User: The target is a bacterial ribbon-helix-helix domain protein, the antitoxin component of a toxin-antitoxin system.

Target sequence: MDKKKQMIEYMVQDLIEIISETQNLEYENAMNLLYNSEIYNKLLDIETGLYRESPAYVYGLLQDEFNFGHIIQAEM

Starting nanobody, numbered sequentially along the chain: QVKLEESGGGLVQAGGSLRLSCAASERTLSLFPMAWFRQAPGAEREFVAVINVLGTITYYADSVKGRFTISRDNAKVTVYLQMNNLKREDTAVYFCAVGGIGINVFRPEEYAYWGQGTQVTVSS

Advisor: All structures and binding changes here are computed, reflecting how a model judges each variant's interface, and none is measured.

User: What happens with Val53 to Ile in CDR2 together with Phe106 to Ile in CDR3? Val53 rests against target Gly60 and Gln63, and Phe106 against target Ile71.

Advisor: The pair is predicted to be damaging, so the starting design remains the baseline. The mutant has no reliable placement on the target. Losing the ring beside Ile71 could matter, but the two effects cannot be separated.

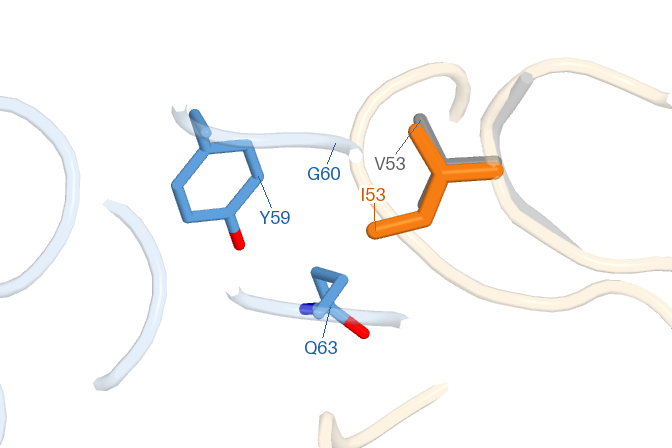
Val53 to Ile, overlaid on the earlier design's pose near target Tyr59, Gly60 and Gln63, with the old side chain gray, the new one orange and target residues blue. Throughout, dashed lines are the polar contacts of just the one model drawn; the description keeps to bonds found in a majority of the models.

User: And Ile101 to Asn? This CDR3 residue contacts target Gln23, Leu33, Gln63 and Phe66, and its backbone hydrogen-bonds to Gln23.

Advisor: That is predicted to be damaging, and the binding position becomes uncertain. A polar amide is probably a poor replacement for a hydrocarbon side chain nestled against leucine and phenylalanine.

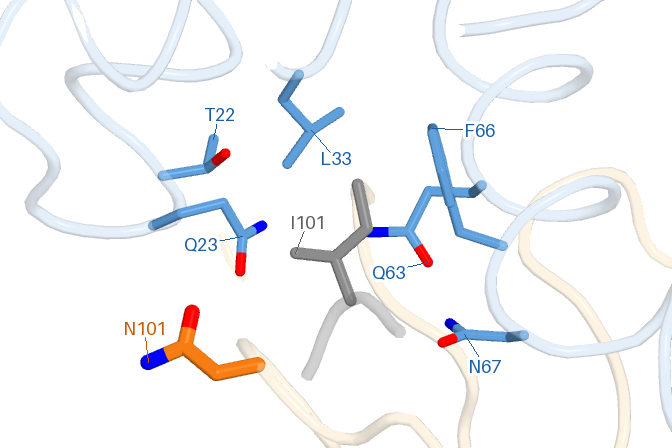
Ile101 to Asn, overlaid on the earlier design's pose near target Gln23, Leu33, Gln63 and Phe66.

User: What about Thr56 to Val with Tyr59 to Thr, both in the binder's CDR2? Thr56 grazes target Asp64, while Tyr59 lies against target Phe68, Ile71 and Glu75.

Advisor: Together they are predicted to be damaging, with no dependable model of the complex. Threonine likely cannot cover the surface the tyrosine ring does, though the valine may also contribute.

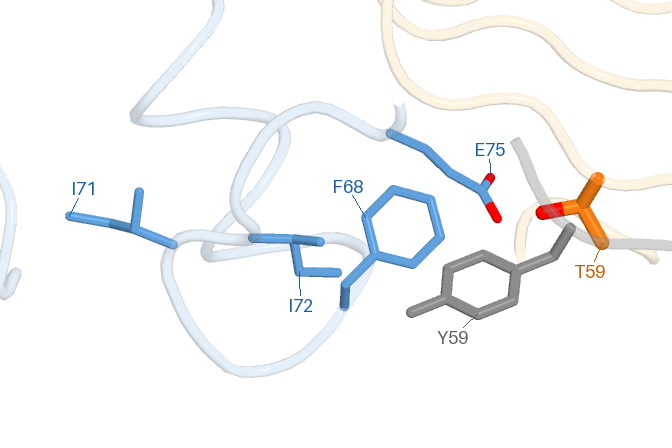
The binder's Tyr59 to Thr, with target Phe68, Ile71, Ile72 and Glu75.

User: Asn52 in CDR2 hydrogen-bonds to target Asp64 and also touches Phe68. How does Asn52 to Tyr fare?

Advisor: The prediction is that it is damaging, and the docking is unresolved. A short amide suits a nearby carboxylate, whereas tyrosine probably overshoots it and crowds the site.

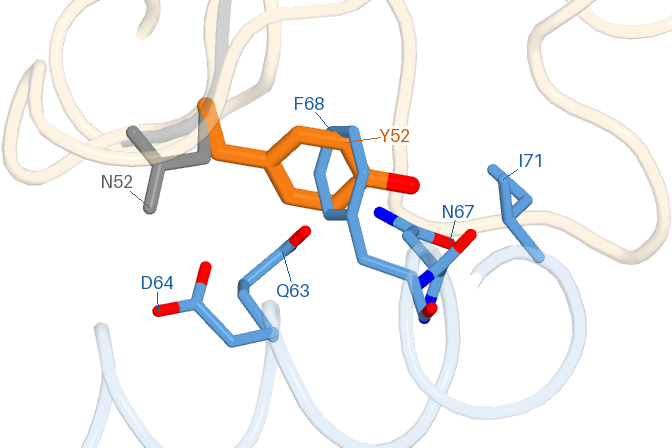
Asn52 to Tyr, overlaid on the earlier design's pose near target Asp64, Asn67 and Phe68.

User: Ala112 in CDR3 has no consistent contact with the target. What does Ala112 to Gln do?

Advisor: It is predicted to be advantageous, and this mutant becomes the baseline. The glutamine just brushes target Gln23. A longer polar side chain may reach a rim that alanine cannot, although so light a contact explains little.

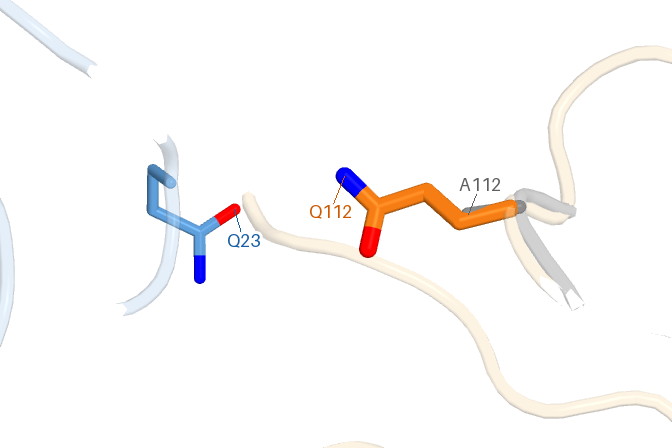
Ala112 to Gln, with target Gln23.

User: With Gln112 in place, what about Val53 to Ile alone, where the valine meets target Gly60 and Gln63?

Advisor: On this baseline it is predicted to be damaging and is not kept. Isoleucine adds a contact with target Tyr59, but two backbone hydrogen bonds disappear, from binder Leu31 to target Tyr59 and from binder Gly100 to target Gln63. The extra bulk may nudge the neighboring loops out of position.

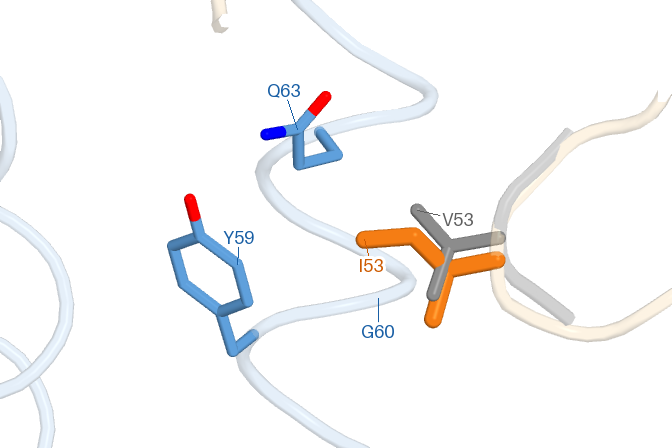
Val53 to Ile, with target Tyr59, Gly60 and Gln63.

User: Gly102 and Ile103 in CDR3 both hydrogen-bond to target Asn67 through their backbones. What follows from Gly102 to Ser plus Ile103 to Thr?

Advisor: This combination is predicted to be severely damaging, leaving no trustworthy bound arrangement. Backbone bonds depend on the loop's shape, which either substitution might disturb.

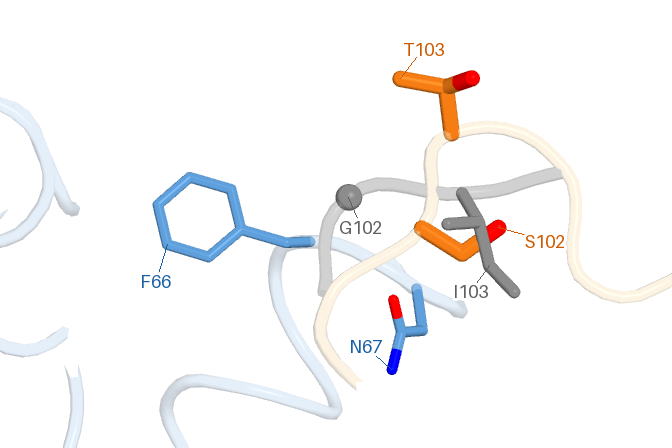
Gly102 to Ser and Ile103 to Thr, with target Phe66 and Asn67.

User: What about Phe32 to Ala in CDR1? The ring sits against target Thr22.

Advisor: That substitution is predicted to be highly damaging, and the model cannot settle on a binding position. One contact seems too little to account for this, so the ring may also brace the binder's own loops.

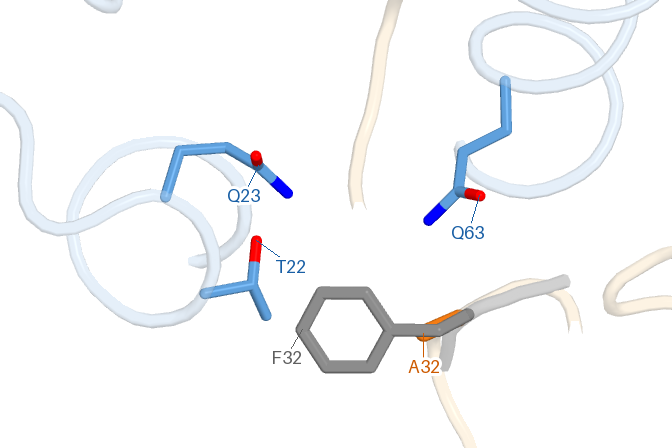
Phe32 to Ala, with target Thr22, Gln23 and Gln63.

User: Ile57 in CDR2 leans on target Asp64 and Phe68. How does Ile57 to Phe compare?

Advisor: Phenylalanine is predicted to be damaging here, and its placement is uncertain. Both residues are hydrophobic, so shape is the likelier problem: a broad, flat ring may not fit where the compact isoleucine does.

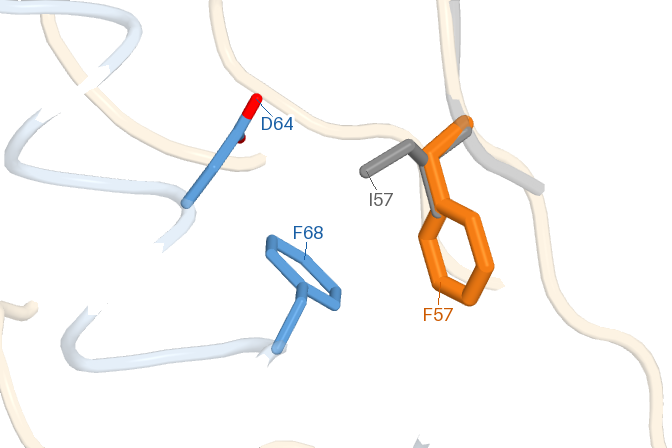
Ile57 to Phe, with target Asp64 and Phe68.

User: And Gly102 to Thr by itself, at the glycine whose backbone bonds to target Asn67?

Advisor: It is predicted to be strongly damaging, with no reliable complex. Threonine branches right next to the backbone, which may oppose the turn that presents this loop to Asn67.

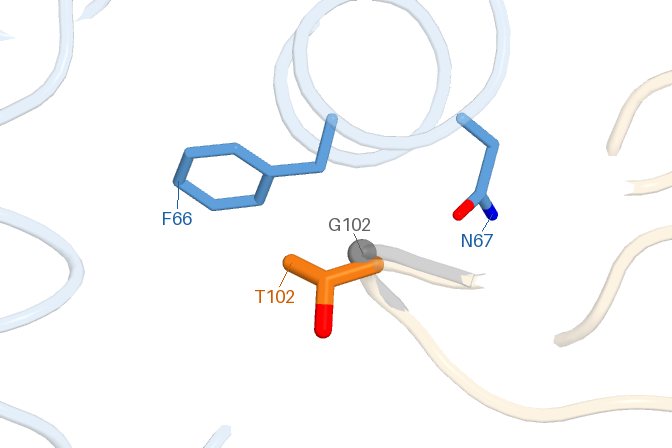
Gly102 to Thr, with target Phe66 and Asn67.

User: The binder's Pro33 in CDR1 touches target Phe68. What happens with Pro33 to Leu?

Advisor: This is predicted to be highly advantageous, and the baseline now carries both Leu33 and Gln112. The new leucine forms a backbone hydrogen bond to target Gln63. Proline has no backbone NH to donate, so freeing that group plausibly explains the gain.

The neighbors shift too. Binder Leu31 gains target Ala56 but loses its hydrogen bond to target Tyr59, while binder Val50 and Val53 lose contact with target Phe68 and Gln63, respectively.

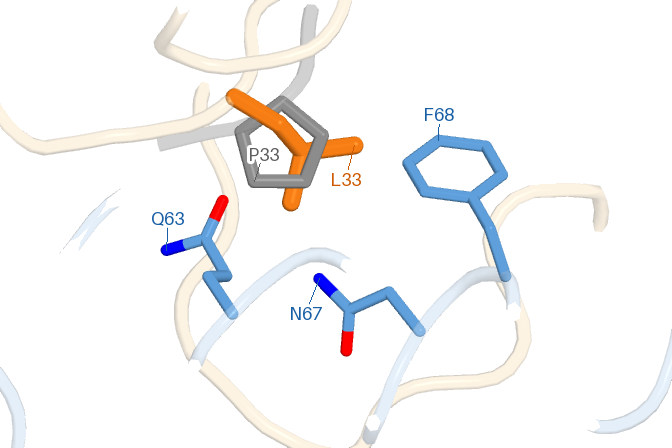
Pro33 to Leu, with target Gln63, Asn67 and Phe68.

User: What does Ile103 to Thr do alone? The isoleucine's backbone bonds to target Asn67.

Advisor: It is predicted to be damaging. The hydrogen bond survives, and binder Leu33 and Ile101 even pick up target Asn67 and Tyr59, respectively, so the contacts do not explain the loss. Perhaps the hydrophobic side chain helps support the loop.

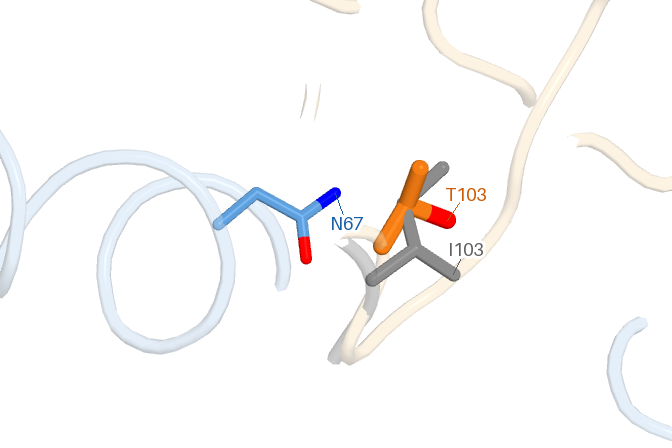
Ile103 to Thr, with target Asn67.

User: Leu31 in CDR1 lies against target Thr22, Ala56 and Tyr59. What about Leu31 to Phe?

Advisor: The swap is predicted to be tolerated, with essentially no change, so the baseline keeps leucine. Phenylalanine retains those contacts, reaches target Ile18 and makes a backbone hydrogen bond to target Gln63, while binder Leu33 gains target Asn67. This patch seems to have room for either hydrophobic residue without rewarding the larger one.

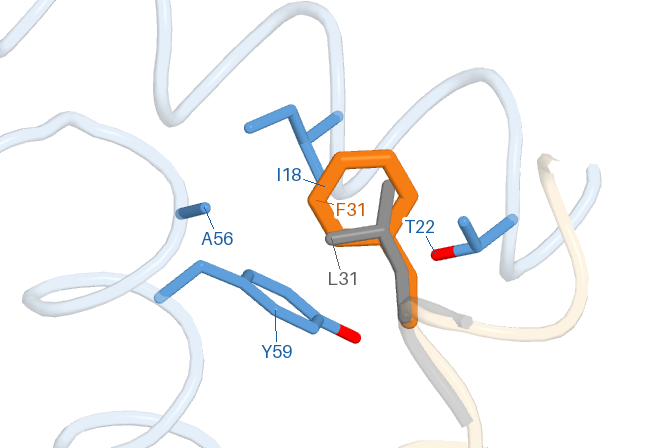
Leu31 to Phe, with target Ile18, Thr22, Ala56 and Tyr59.

User: How about Gly99 to Tyr with Gln112 to Tyr, both in CDR3? Gly99 only skims target Gln63, and Gln112 lightly touches target Thr22 and Gln23.

Advisor: The double mutant is predicted to be very damaging, and where it would sit is unclear. Light contact need not mean spare room. Either ring might crowd the interface or reshape CDR3.

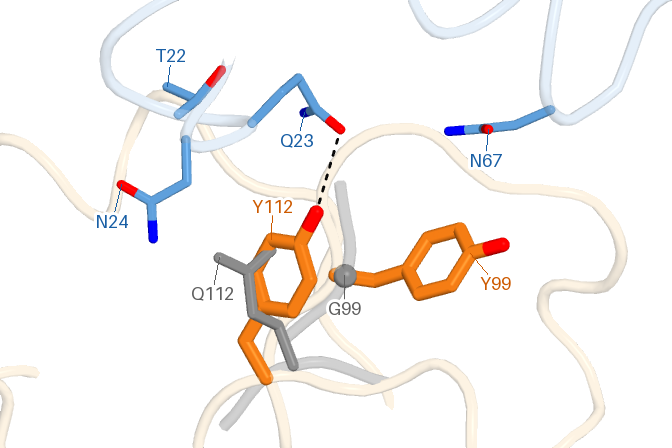
Gln112 to Tyr and Gly99 to Tyr, with target Thr22, Gln23, Asn24 and Asn67.

User: What does Gly102 to Asn do, given the glycine's backbone bond to target Asn67?

Advisor: Asparagine is predicted to be tolerated, about level with the baseline, which keeps glycine. It preserves the bond and adds contact with target Phe66. Binder Val50 regains target Phe68, and binder Tyr59 hydrogen-bonds to the backbone of target Ile71.

Asparagine adopts glycine-like backbone angles more readily than threonine or serine, so conformation may matter more than size here. Those two were modelled on an earlier baseline, however, and serine only in a pair.

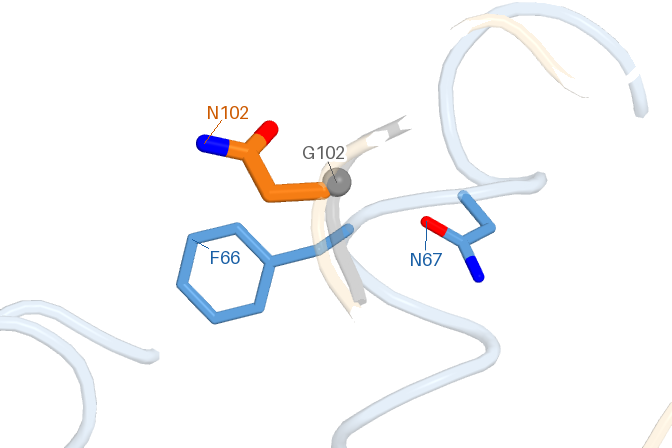
Gly102 to Asn, with target Phe66 and Asn67.

User: Gly100 in CDR3 also bonds to target Asn67 through its backbone. What about Gly100 to His?

Advisor: Histidine is predicted to be severely damaging. It keeps that bond and touches target Gln23. Binder Leu33, Val50 and Tyr59 gain target Asn67, Phe68 and Glu75, respectively, while binder Leu31 loses target Ala56. These contacts do not account for so large a drop, though strain from a bulky residue in a tight loop might.

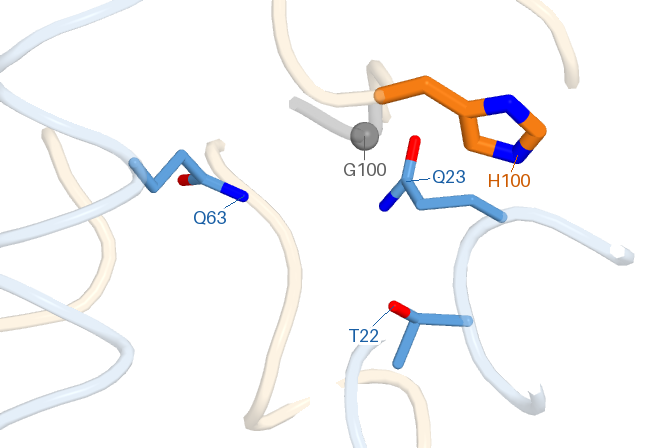
Gly100 to His, with target Thr22, Gln23 and Gln63.

User: What happens with Thr56 to Pro plus Ile101 to Phe? Binder Thr56 grazes target Asp64. Ile101 contacts target Gln23, Leu33, Leu62, Gln63 and Phe66, with a backbone bond to Gln23.

Advisor: These are predicted to be strongly damaging together, and no convincing bound position emerges. The ring may overfill the isoleucine's pocket, or proline may distort CDR2. This mutant cannot distinguish the two.

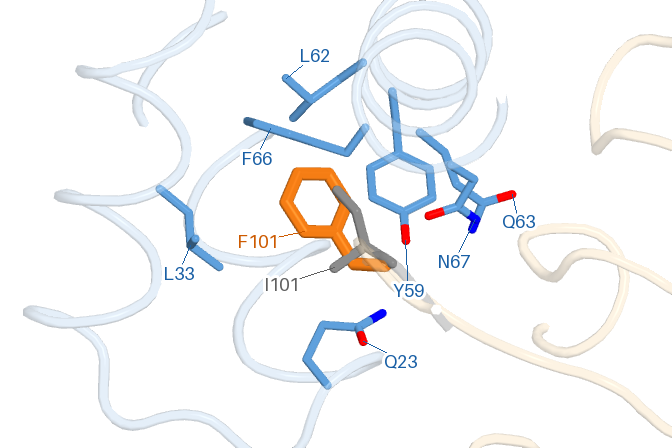
Ile101 to Phe, with target Gln23, Leu33, Leu62, Gln63 and Phe66.

User: And Val53 to Ile with Asn104 to Asp? Val53 now touches only target Gly60, and Asn104 in CDR3 has no lasting target contact.

Advisor: The pair is predicted to be advantageous and becomes the baseline. Ile53 spans target Tyr59, Gly60 and Gln63, Asp104 makes no lasting contact either, and binder Ile101 loses its backbone bond to target Gln23.

Ile53 alone was predicted to be damaging while the binder still had Pro33. Leu33 may have made room for it, or Asp104 may help indirectly, so neither new substitution can take the credit.

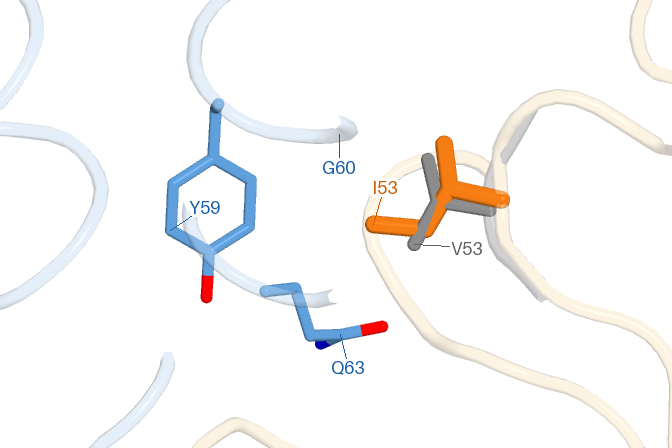
Val53 to Ile, with target Tyr59, Gly60 and Gln63.

User: Which design comes out best overall?

Advisor: That last mutant, which combines Pro33 to Leu, Val53 to Ile, Asn104 to Asp and Ala112 to Gln. It is predicted to be far better than the start, with a confidently modelled interface.

Its sequence: QVKLEESGGGLVQAGGSLRLSCAASERTLSLFLMAWFRQAPGAEREFVAVINILGTITYYADSVKGRFTISRDNAKVTVYLQMNNLKREDTAVYFCAVGGIGIDVFRPEEYQYWGQGTQVTVSS

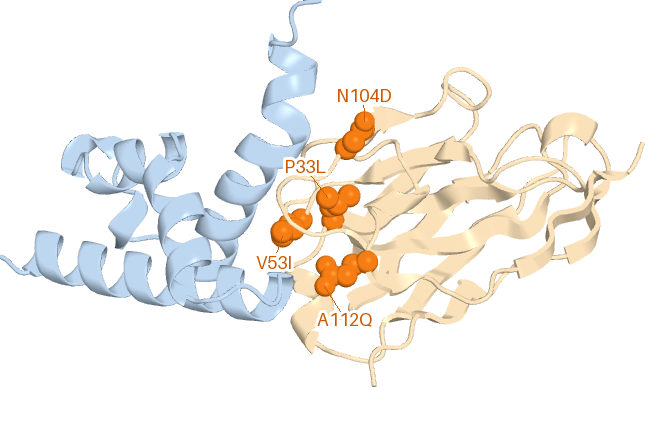
The final complex, with the target pale blue, the binder pale orange and side chains that differ from the start as orange spheres.

User: What does this target want from a binder?

Advisor: The predictions favor hydrophobic side chains fitted against its helices, with hydrogen bonds to target Gln63, Asp64 and Asn67.

In CDR1, they favor leucine at binder position 33, probably for the backbone bond to Gln63 that proline cannot donate. Position 32 prefers its ring beside target Thr22, and position 31 accepts leucine or phenylalanine against target Ala56 and Tyr59.

In CDR2, they favor the short amide of Asn52 at target Asp64 and the compact Ile57 at target Phe68. Binder Ile53 and Leu54 cover target Gly60, though the preference at 53 depends on context. Binder Tyr59, along with Phe106 from CDR3, sets a ring against target Ile71, but neither was changed alone.

In CDR3, they favor Ile101 in the pocket lined by target Leu33, Leu62 and Phe66. Around it, Gly100, glycine or asparagine at 102, and Ile103 present their backbones to target Asn67. Gln112 suits the rim, where it finally hydrogen-bonds to the backbone of target Thr22.

The predictions argue against aromatic rings at binder positions 52, 57 and 100, alanine at 32, threonine at 102, and small polar replacements for Ile101 or Ile103. Extra contacts alone are a poor guide, since several mutants gain them with no predicted benefit.